# Side-chain changes in a nanobody against an Arthrobacter YdhG-like domain-containing protein

Target, the YdhG-like domain-containing protein: MHPLDAATGSSPTEELIGSLDRPEQQADSRALIGLFEGVSGQEATLWTGKIVGFGLYHYRYESGHEGDAPPLGFSPRKGKFALYGLLNHPEAERLLERLGKHRRGVSCLYVNRLSDVDLDVLSELARRGYAHTMEHDHRP

Starting nanobody, numbered sequentially: QLQLVESGGGLVQAGGSMRLSCAASGTIISFVMGWHRQAPGKQRELVAKIRGDRTSYDDSVKGRFTISRDNTKNTVYLQMNSLKVEDTAVYYCAAAHRTGLGPEYWGQGTQVTVSS

Predicted complex (target, then binder):
Amino acid sequence: MHPLDAATGSSPTEELIGSLDRPEQQADSRALIGLFEGVSGQEATLWTGKIVGFGLYHYRYESGHEGDAPPLGFSPRKGKFALYGLLNHPEAERLLERLGKHRRGVSCLYVNRLSDVDLDVLSELARRGYAHTMEHDHRP
Amino acid sequence: QLQLVESGGGLVQAGGSMRLSCAASGTIISFVMGWHRQAPGKQRELVAKIRGDRTSYDDSVKGRFTISRDNTKNTVYLQMNSLKVEDTAVYYCAAAHRTGLGPEYWGQGTQVTVSS
């Protein structure tokens, strides 16, 4: 996984958002950028796989597998968003009970529209997930 | 392509115990592994997951269920103790890369039925 924006700046992220079919998904994407930049202190960067990421950590597993990934991000999908990095912390289950309409993947969170969820709860999930990943999974 | 095959399900009395196994077709060390369940007429829900050495559980099973993994056998287990009728469901093994990125992999499921 490698950031695309790091070499060229922020243009690829705006191009992705502008390419989305629905105006409401474009608006939700921009709101997610504002929210995730706010909780992480990191500018949005487009990664491979159409992932808008915030920050960077280096993972290194006992197997010897290593690489870089964003600790927080989202990917617009048809009719929904995949949200990454929100569930890797002890409070995730408690906060999800208050979040509103969502579905769980194996490690990611799916949300159709930001109007379906409590944005303060979403922000808290993102804040805790970002901090936990940077503290516990980053192996510079 | 990672393939996941569950086994160990069946019929058990309330209060009993059962162990589910999930055999993977390849190395699982870089994956978050999880057990999900789907009761009739309900949405699939996360039961337990393991990421590296870290485990987490749904509140309804905490203290009763234990997820574990054997990376040398590429196998994940769910030990289920003190079973209740409401634990009746199809149990699915699932995997995603530890970064959360890329495809998700799902098994076909194994039925667990808890009788009173």

All structures and binding effects described here were computed rather than observed.

## 1. Arg98Gly

Relative to the starting nanobody, Arg98Gly in CDR3 weakened the predicted association with the target. Arg98 had rested against target Tyr61, whereas the mutant could not be placed on the target with confidence. Glycine probably both removed that packing surface and loosened the loop.

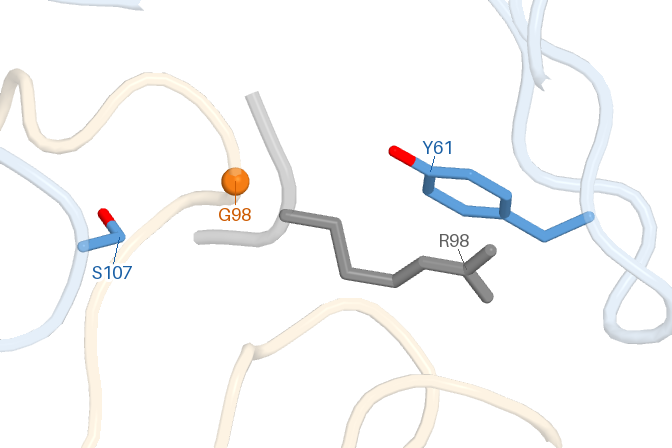
Arg98Gly overlaid on the parent's pose near target Tyr61 and Ser107, with the old side chain gray, the new residue orange and target residues blue. In every panel, a dashed line is a polar contact in that particular model; some don't hold up in repeat predictions, and the text doesn't count them.

## 2. Arg98Ile

Arg98Ile in the binder was expected to raise affinity greatly. Like arginine, isoleucine lay against target Tyr61, suggesting that a compact, uncharged side chain suited this ring better. Elsewhere, binder Glu104 gained a hydrogen bond to the backbone of target Ser107, and binder His36 replaced Ala96 and Trp106 against target Val106. This mutant became the parent sequence.

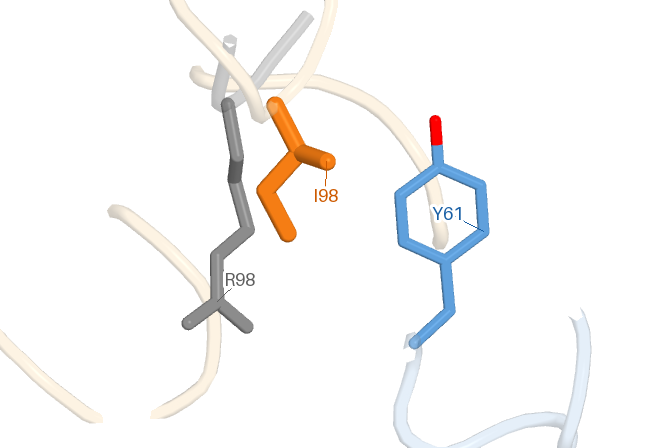
Arg98Ile beside target Tyr61.

## 3. Ser30Asp

Following Ser30Asp in CDR1, the binder was predicted to bind less tightly than the parent sequence. Ser30 had no stable target contact in that parent, while aspartate hydrogen-bonded to target Ser63 and His65 and leaned on the histidine. These added contacts did not explain the loss, although stripping water from a carboxylate can cost more than its new bonds repay.

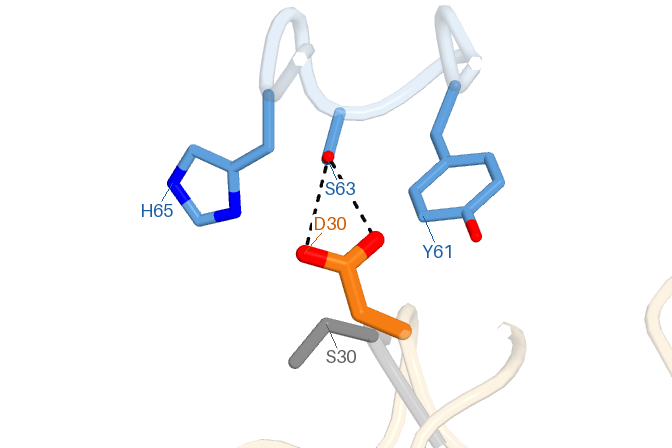
Ser30Asp with target Tyr61, Ser63 and His65.

## 4. Ser56Thr

Compared with the parent sequence, Ser56Thr in CDR2 weakened the modelled association. Neither residue engaged the target consistently. Packing shifted elsewhere, with binder Ala96 and Trp106 returning to target Val106 as binder His36 left it, but this offered no clear cause.

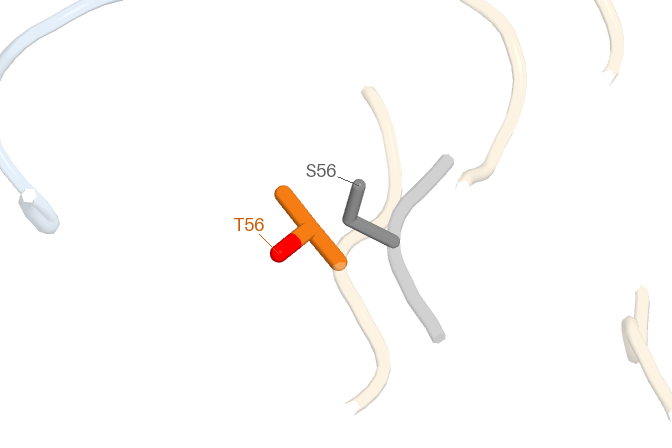
Ser56Thr, with no target residue near enough to draw.

## 5. Ser30Trp

Ser30Trp was expected to lower affinity for the target. Tryptophan reached target His65, where the parent's serine had made no lasting contact. Adding an aromatic surface at this CDR1 site was apparently not enough to help.

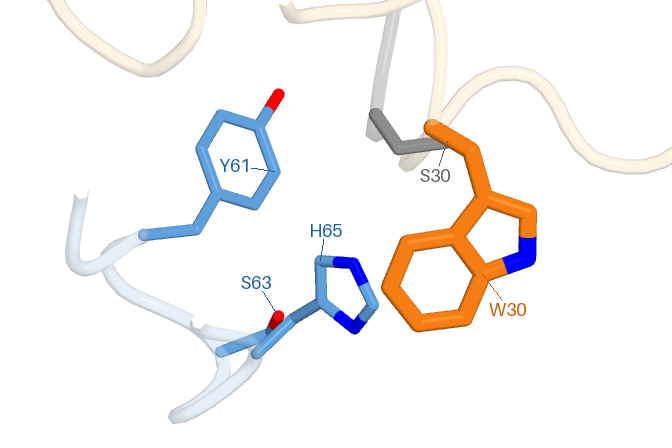
Ser30Trp near target Tyr61, Ser63 and His65.

## 6. Gly102Pro

After Gly102Pro in CDR3, the binder was predicted to bind far less tightly. Glycine had only grazed target Ile51 and Tyr84, yet the mutant had no reliable binding orientation. The loop may have needed glycine's small size or backbone angles that the proline ring forbids.

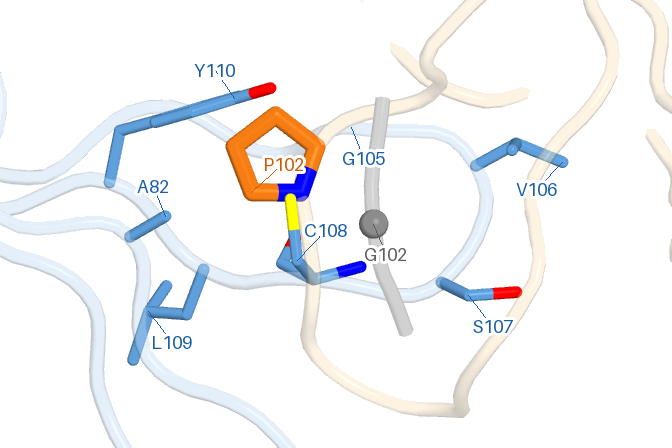
Gly102Pro overlaid on the parent's pose, with target Ala82 and Gly105 through Tyr110.

## 7. Lys49Arg

Relative to the parent sequence, Lys49Arg in CDR2 left the computed association essentially unaltered. Lysine had sat near the similarly charged target Arg104, while arginine hydrogen-bonded to the backbone of target Val106. The two cations seemed interchangeable, and Lys49 was retained.

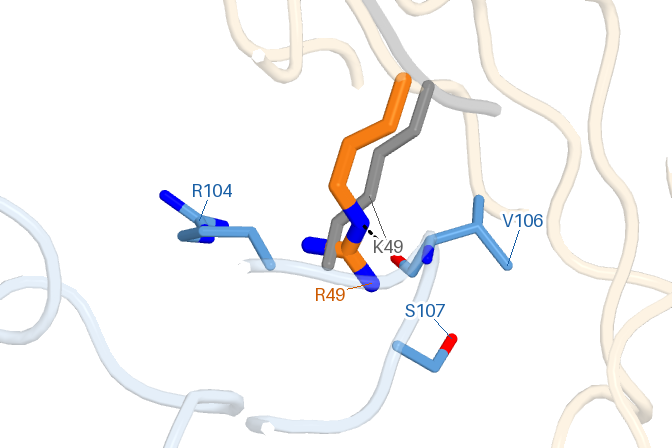
Lys49Arg with target Arg104, Val106 and Ser107.

## 8. Ser30Asp, Arg51Lys and Ser56Thr

Together, Ser30Asp in CDR1 and Arg51Lys and Ser56Thr in CDR2 were expected to raise affinity. Asp30 added hydrogen bonds to target Ser63 and His65, Lys51 preserved arginine's salt bridge to target Asp137, and Thr56 found no consistent partner. Binder Glu104 also gained a hydrogen bond to the backbone of target Cys108.

Ser30Asp and Ser56Thr had each been unfavorable alone, and Arg51Lys was not tested separately, so the gain could have come from lysine or from the combination. All three changes entered the parent sequence.

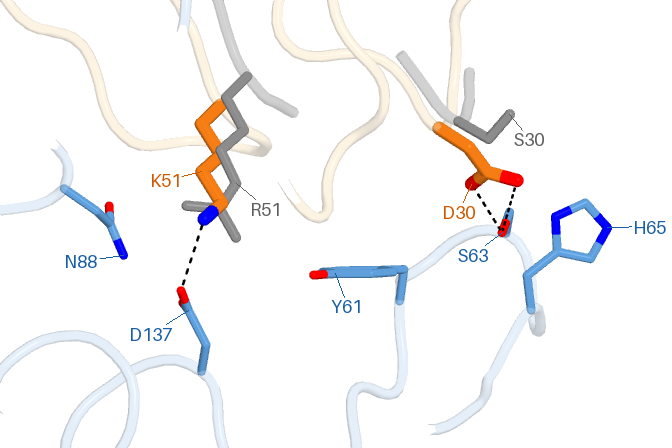
Arg51Lys and Ser30Asp with target Tyr61, Ser63, His65, Asn88 and Asp137.

## 9. Ala94Ile

Following Ala94Ile at the base of CDR3, the binder was predicted to bind less tightly than its new parent. Alanine had just brushed target Val106, and isoleucine pressed against both target Gly105 and Val106. However, binder Ala96 and Glu104 lost their packing on that valine, so the extra bulk may have displaced useful neighbors.

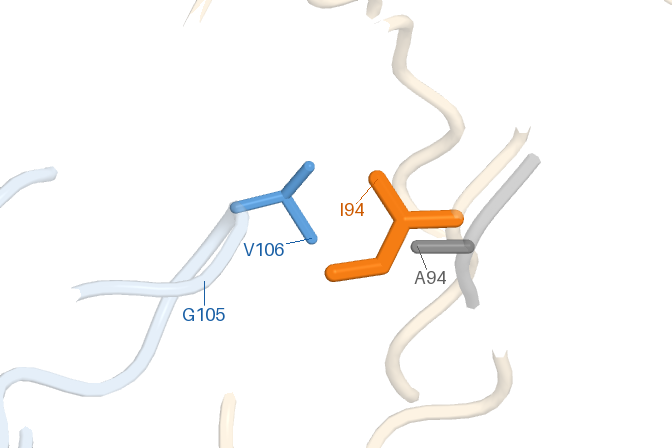
Ala94Ile beside target Gly105 and Val106.

## 10. Ile98Leu

Relative to the parent sequence, Ile98Leu in CDR3 strengthened the predicted association. Both isomers packed against target Tyr61, and binder Arg54 lost its salt bridge to target Asp137, so the contacts alone did not explain the gain. Leucine branches farther from the backbone and perhaps fitted the ring more comfortably. The change was carried forward.

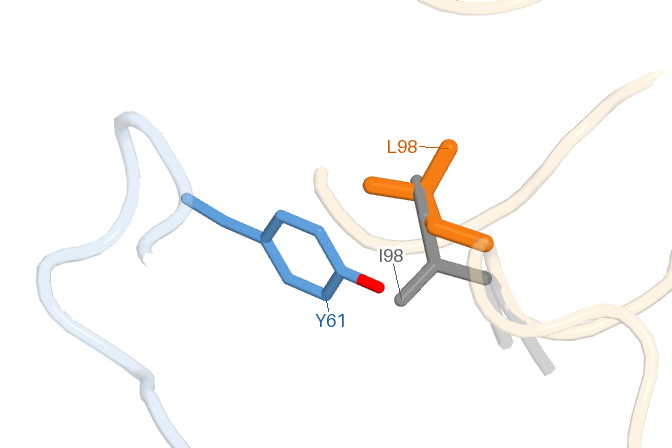
Ile98Leu beside target Tyr61.

## 11. Thr99Trp, Gly100Tyr and Glu104Leu

Thr99Trp, Gly100Tyr and Glu104Leu, all in CDR3, were expected to lower affinity sharply. In the parent sequence, Thr99 lay against target Tyr59 and Ala69, and Gly100 lightly touched target Tyr84 and Ser107. Binder Glu104 hydrogen-bonded to the target backbone at Val106, Ser107 and Cys108. The mutant yielded no trustworthy complex. Crowding and lost hydrogen bonds were both plausible causes, but no single change could be blamed.

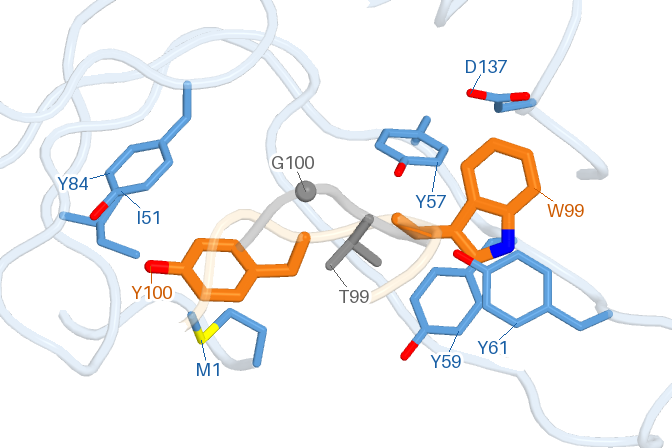
Thr99Trp and Gly100Tyr overlaid on the parent's pose, with target residues including Ile51, Tyr59, Tyr61 and Tyr84.

## 12. Thr99Leu

With Thr99Leu alone, the binder was predicted to bind much less tightly. Leucine kept the packing against target Tyr59 and the hydrogen bond from its own backbone to target Tyr61, but exchanged target Ala69 for Met1. Farther away, binder Lys51 lost its salt bridge, and framework Leu46 left target Glu93 and Arg104. The larger side chain may have shifted how the whole nanobody sat.

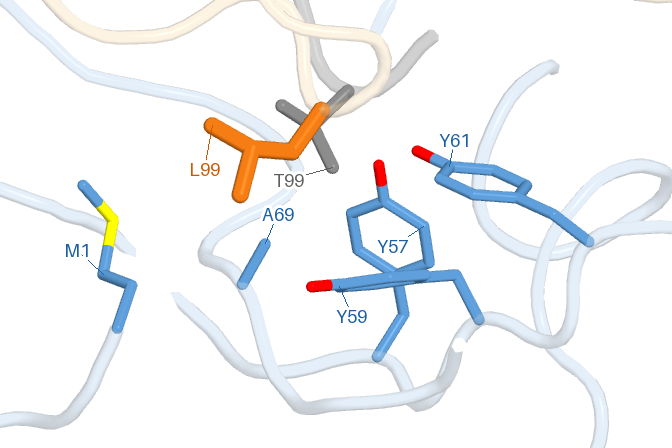
Thr99Leu among target Met1, Tyr57, Tyr59, Tyr61 and Ala69.

## 13. Glu104Pro

Compared with the parent sequence, Glu104Pro greatly weakened the modelled association. Proline still touched target Val106 but lost glutamate's hydrogen bonds to the backbone of target Val106, Ser107 and Cys108. A carboxylate can accept bonds from successive backbone NH groups, which proline's side chain cannot do. New hydrogen bonds from binder Gln43 and Lys49 apparently did not compensate.

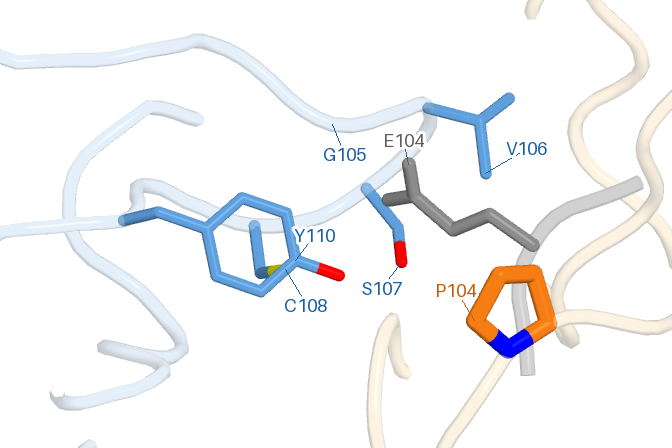
Glu104Pro with target Gly105 through Cys108 and Tyr110.

## 14. Glu104Gln

Glu104Gln in the binder was expected to lower affinity. Glutamine retained the packing and backbone hydrogen bond at target Val106, but bonded to target Tyr110 in place of Ser107 and Cys108. Because glutamine nearly matches glutamate in shape, the comparison suggested that this target loop preferred the charged carboxylate.

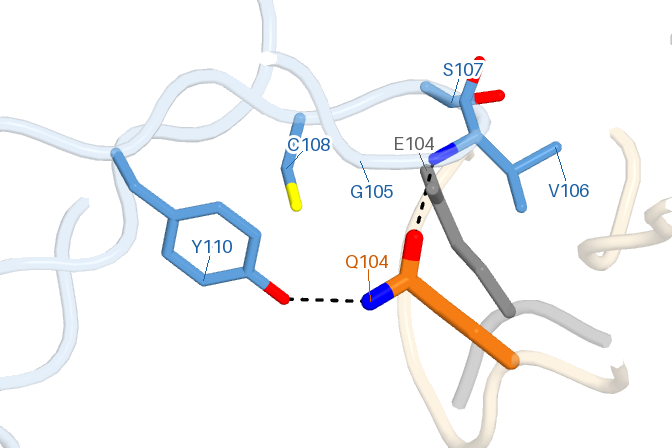
Glu104Gln with target Gly105 through Cys108 and Tyr110.

## 15. Asp30Pro

Following Asp30Pro, the binder was predicted to hold the target far less tightly. Aspartate had rested on target Tyr61 and hydrogen-bonded to target Ser63 and His65, whereas proline merely lay against His65. Neighboring binder Ile29 also lost contact with target Ser63, so proline may have reshaped CDR1 as well as removing its polar contacts.

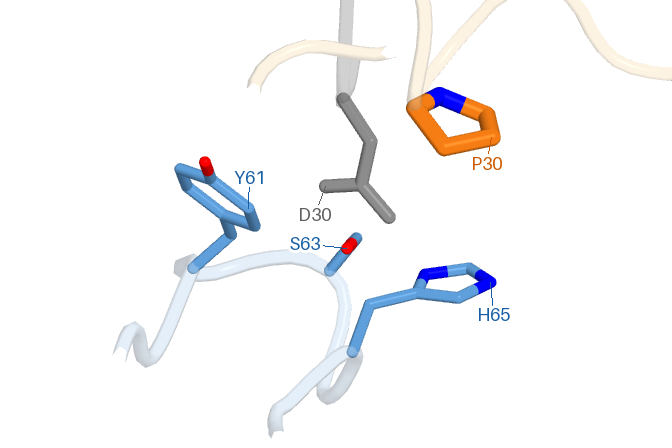
Asp30Pro near target Tyr61, Ser63 and His65.

## 16. Lys51Arg, Leu98Ala and Thr99Leu

Relative to the parent sequence, Lys51Arg, Leu98Ala and Thr99Leu together greatly weakened the computed association. Arg51 kept the salt bridge to target Asp137 but lacked lysine's hydrogen bond to target Asn88. Ala98 offered target Tyr61 a smaller surface, and Leu99 again missed target Ala69. Thr99Leu had caused a large predicted loss by itself, leaving the effects of the other changes unresolved.

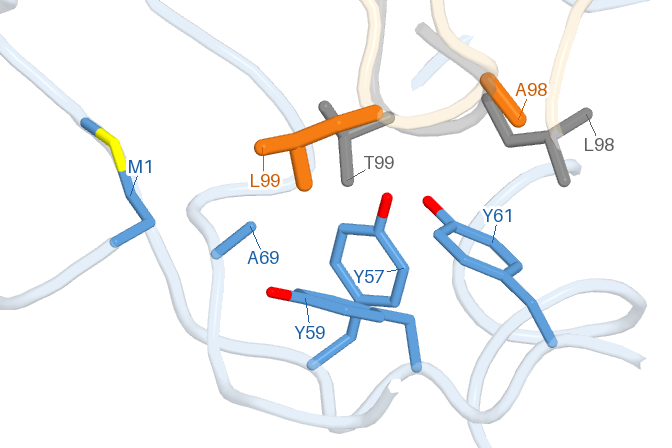
Thr99Leu and Leu98Ala with target Met1, Tyr57, Tyr59, Tyr61 and Ala69.

## 17. Gly100Trp

Gly100Trp in CDR3 was expected to lower affinity severely. Where glycine had made only glancing contact, tryptophan packed against target Ile51, Pro70, Leu72 and Tyr84. Binder Leu101, however, lost target Tyr84 and picked up target Ala69. The indole probably competed for a hydrophobic patch that leucine already occupied, and losing glycine may also have strained the loop.

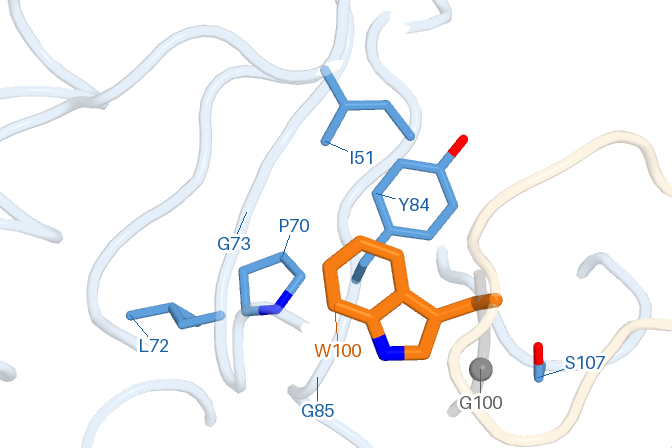
Gly100Trp among target residues including Ile51, Pro70, Leu72 and Tyr84.

## 18. Asp30Tyr

After Asp30Tyr, the binder was predicted to bind much less tightly. Tyrosine leaned on target His65 without aspartate's hydrogen bonds, and binder Lys51 lost its links to target Asn88 and Asp137. A bulky ring seemed a poor match for the polar site facing CDR1.

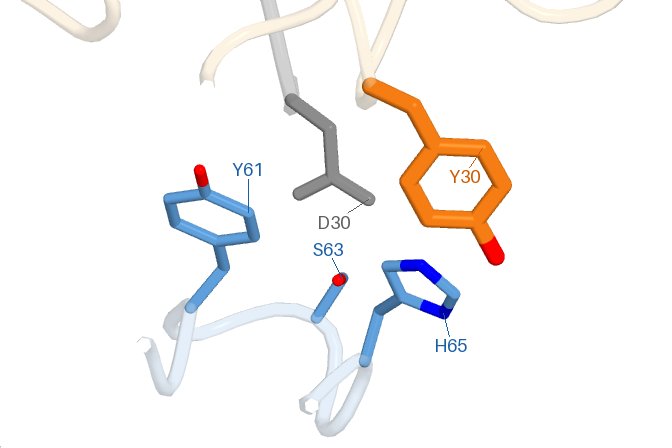
Asp30Tyr near target Tyr61, Ser63 and His65.

## The best design and what the predictions favored

Mutant 10 was the best design, with a confidently modelled interface and far better predicted binding than the start. It carried Ser30Asp, Arg51Lys, Ser56Thr and Arg98Leu.

Final sequence: QLQLVESGGGLVQAGGSMRLSCAASGTIIDFVMGWHRQAPGKQRELVAKIKGDRTTYDDSVKGRFTISRDNTKNTVYLQMNSLKVEDTAVYYCAAAHLTGLGPEYWGQGTQVTVSS

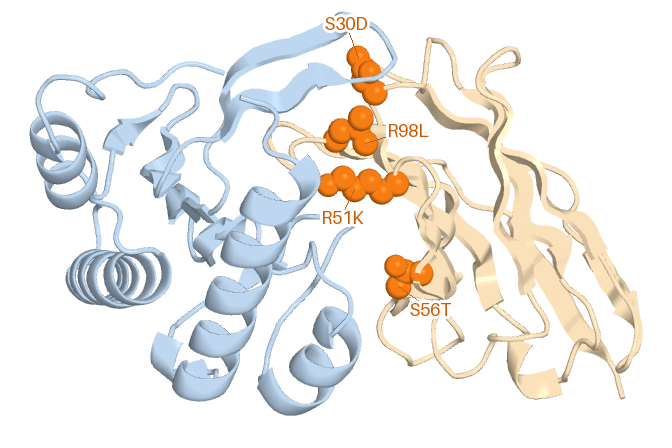
The final complex, with the target pale blue, the binder pale orange and side chains that differ from the start as orange spheres.

The predictions favored a CDR3 that combined moderately sized packing groups with a polar anchor. Leucine was the best residue tried at binder position 98, against target Tyr61. Small Thr99 suited target Tyr59 and Ala69, while binder Leu101 covered target Ile51, Pro70 and Tyr84. At binder position 104, a carboxylate was preferred for the target backbone from Val106 to Cys108.

Outside CDR3, the favored design placed a short, polar Asp30 beside target Ser63 and His65, and a positive Lys51 beside target Asn88 and Asp137. Their advantage over the starting residues appeared only as a set with Thr56. Binder position 49 accepted either lysine or arginine.

The predictions argued against aromatic residues or proline at binder position 30, extra bulk at 94, 99 or 100, glycine at 98, proline at 102 and loss of the carboxylate at 104. They favored keeping the existing hydrogen bonds and packing over adding large side chains for the sake of more contact.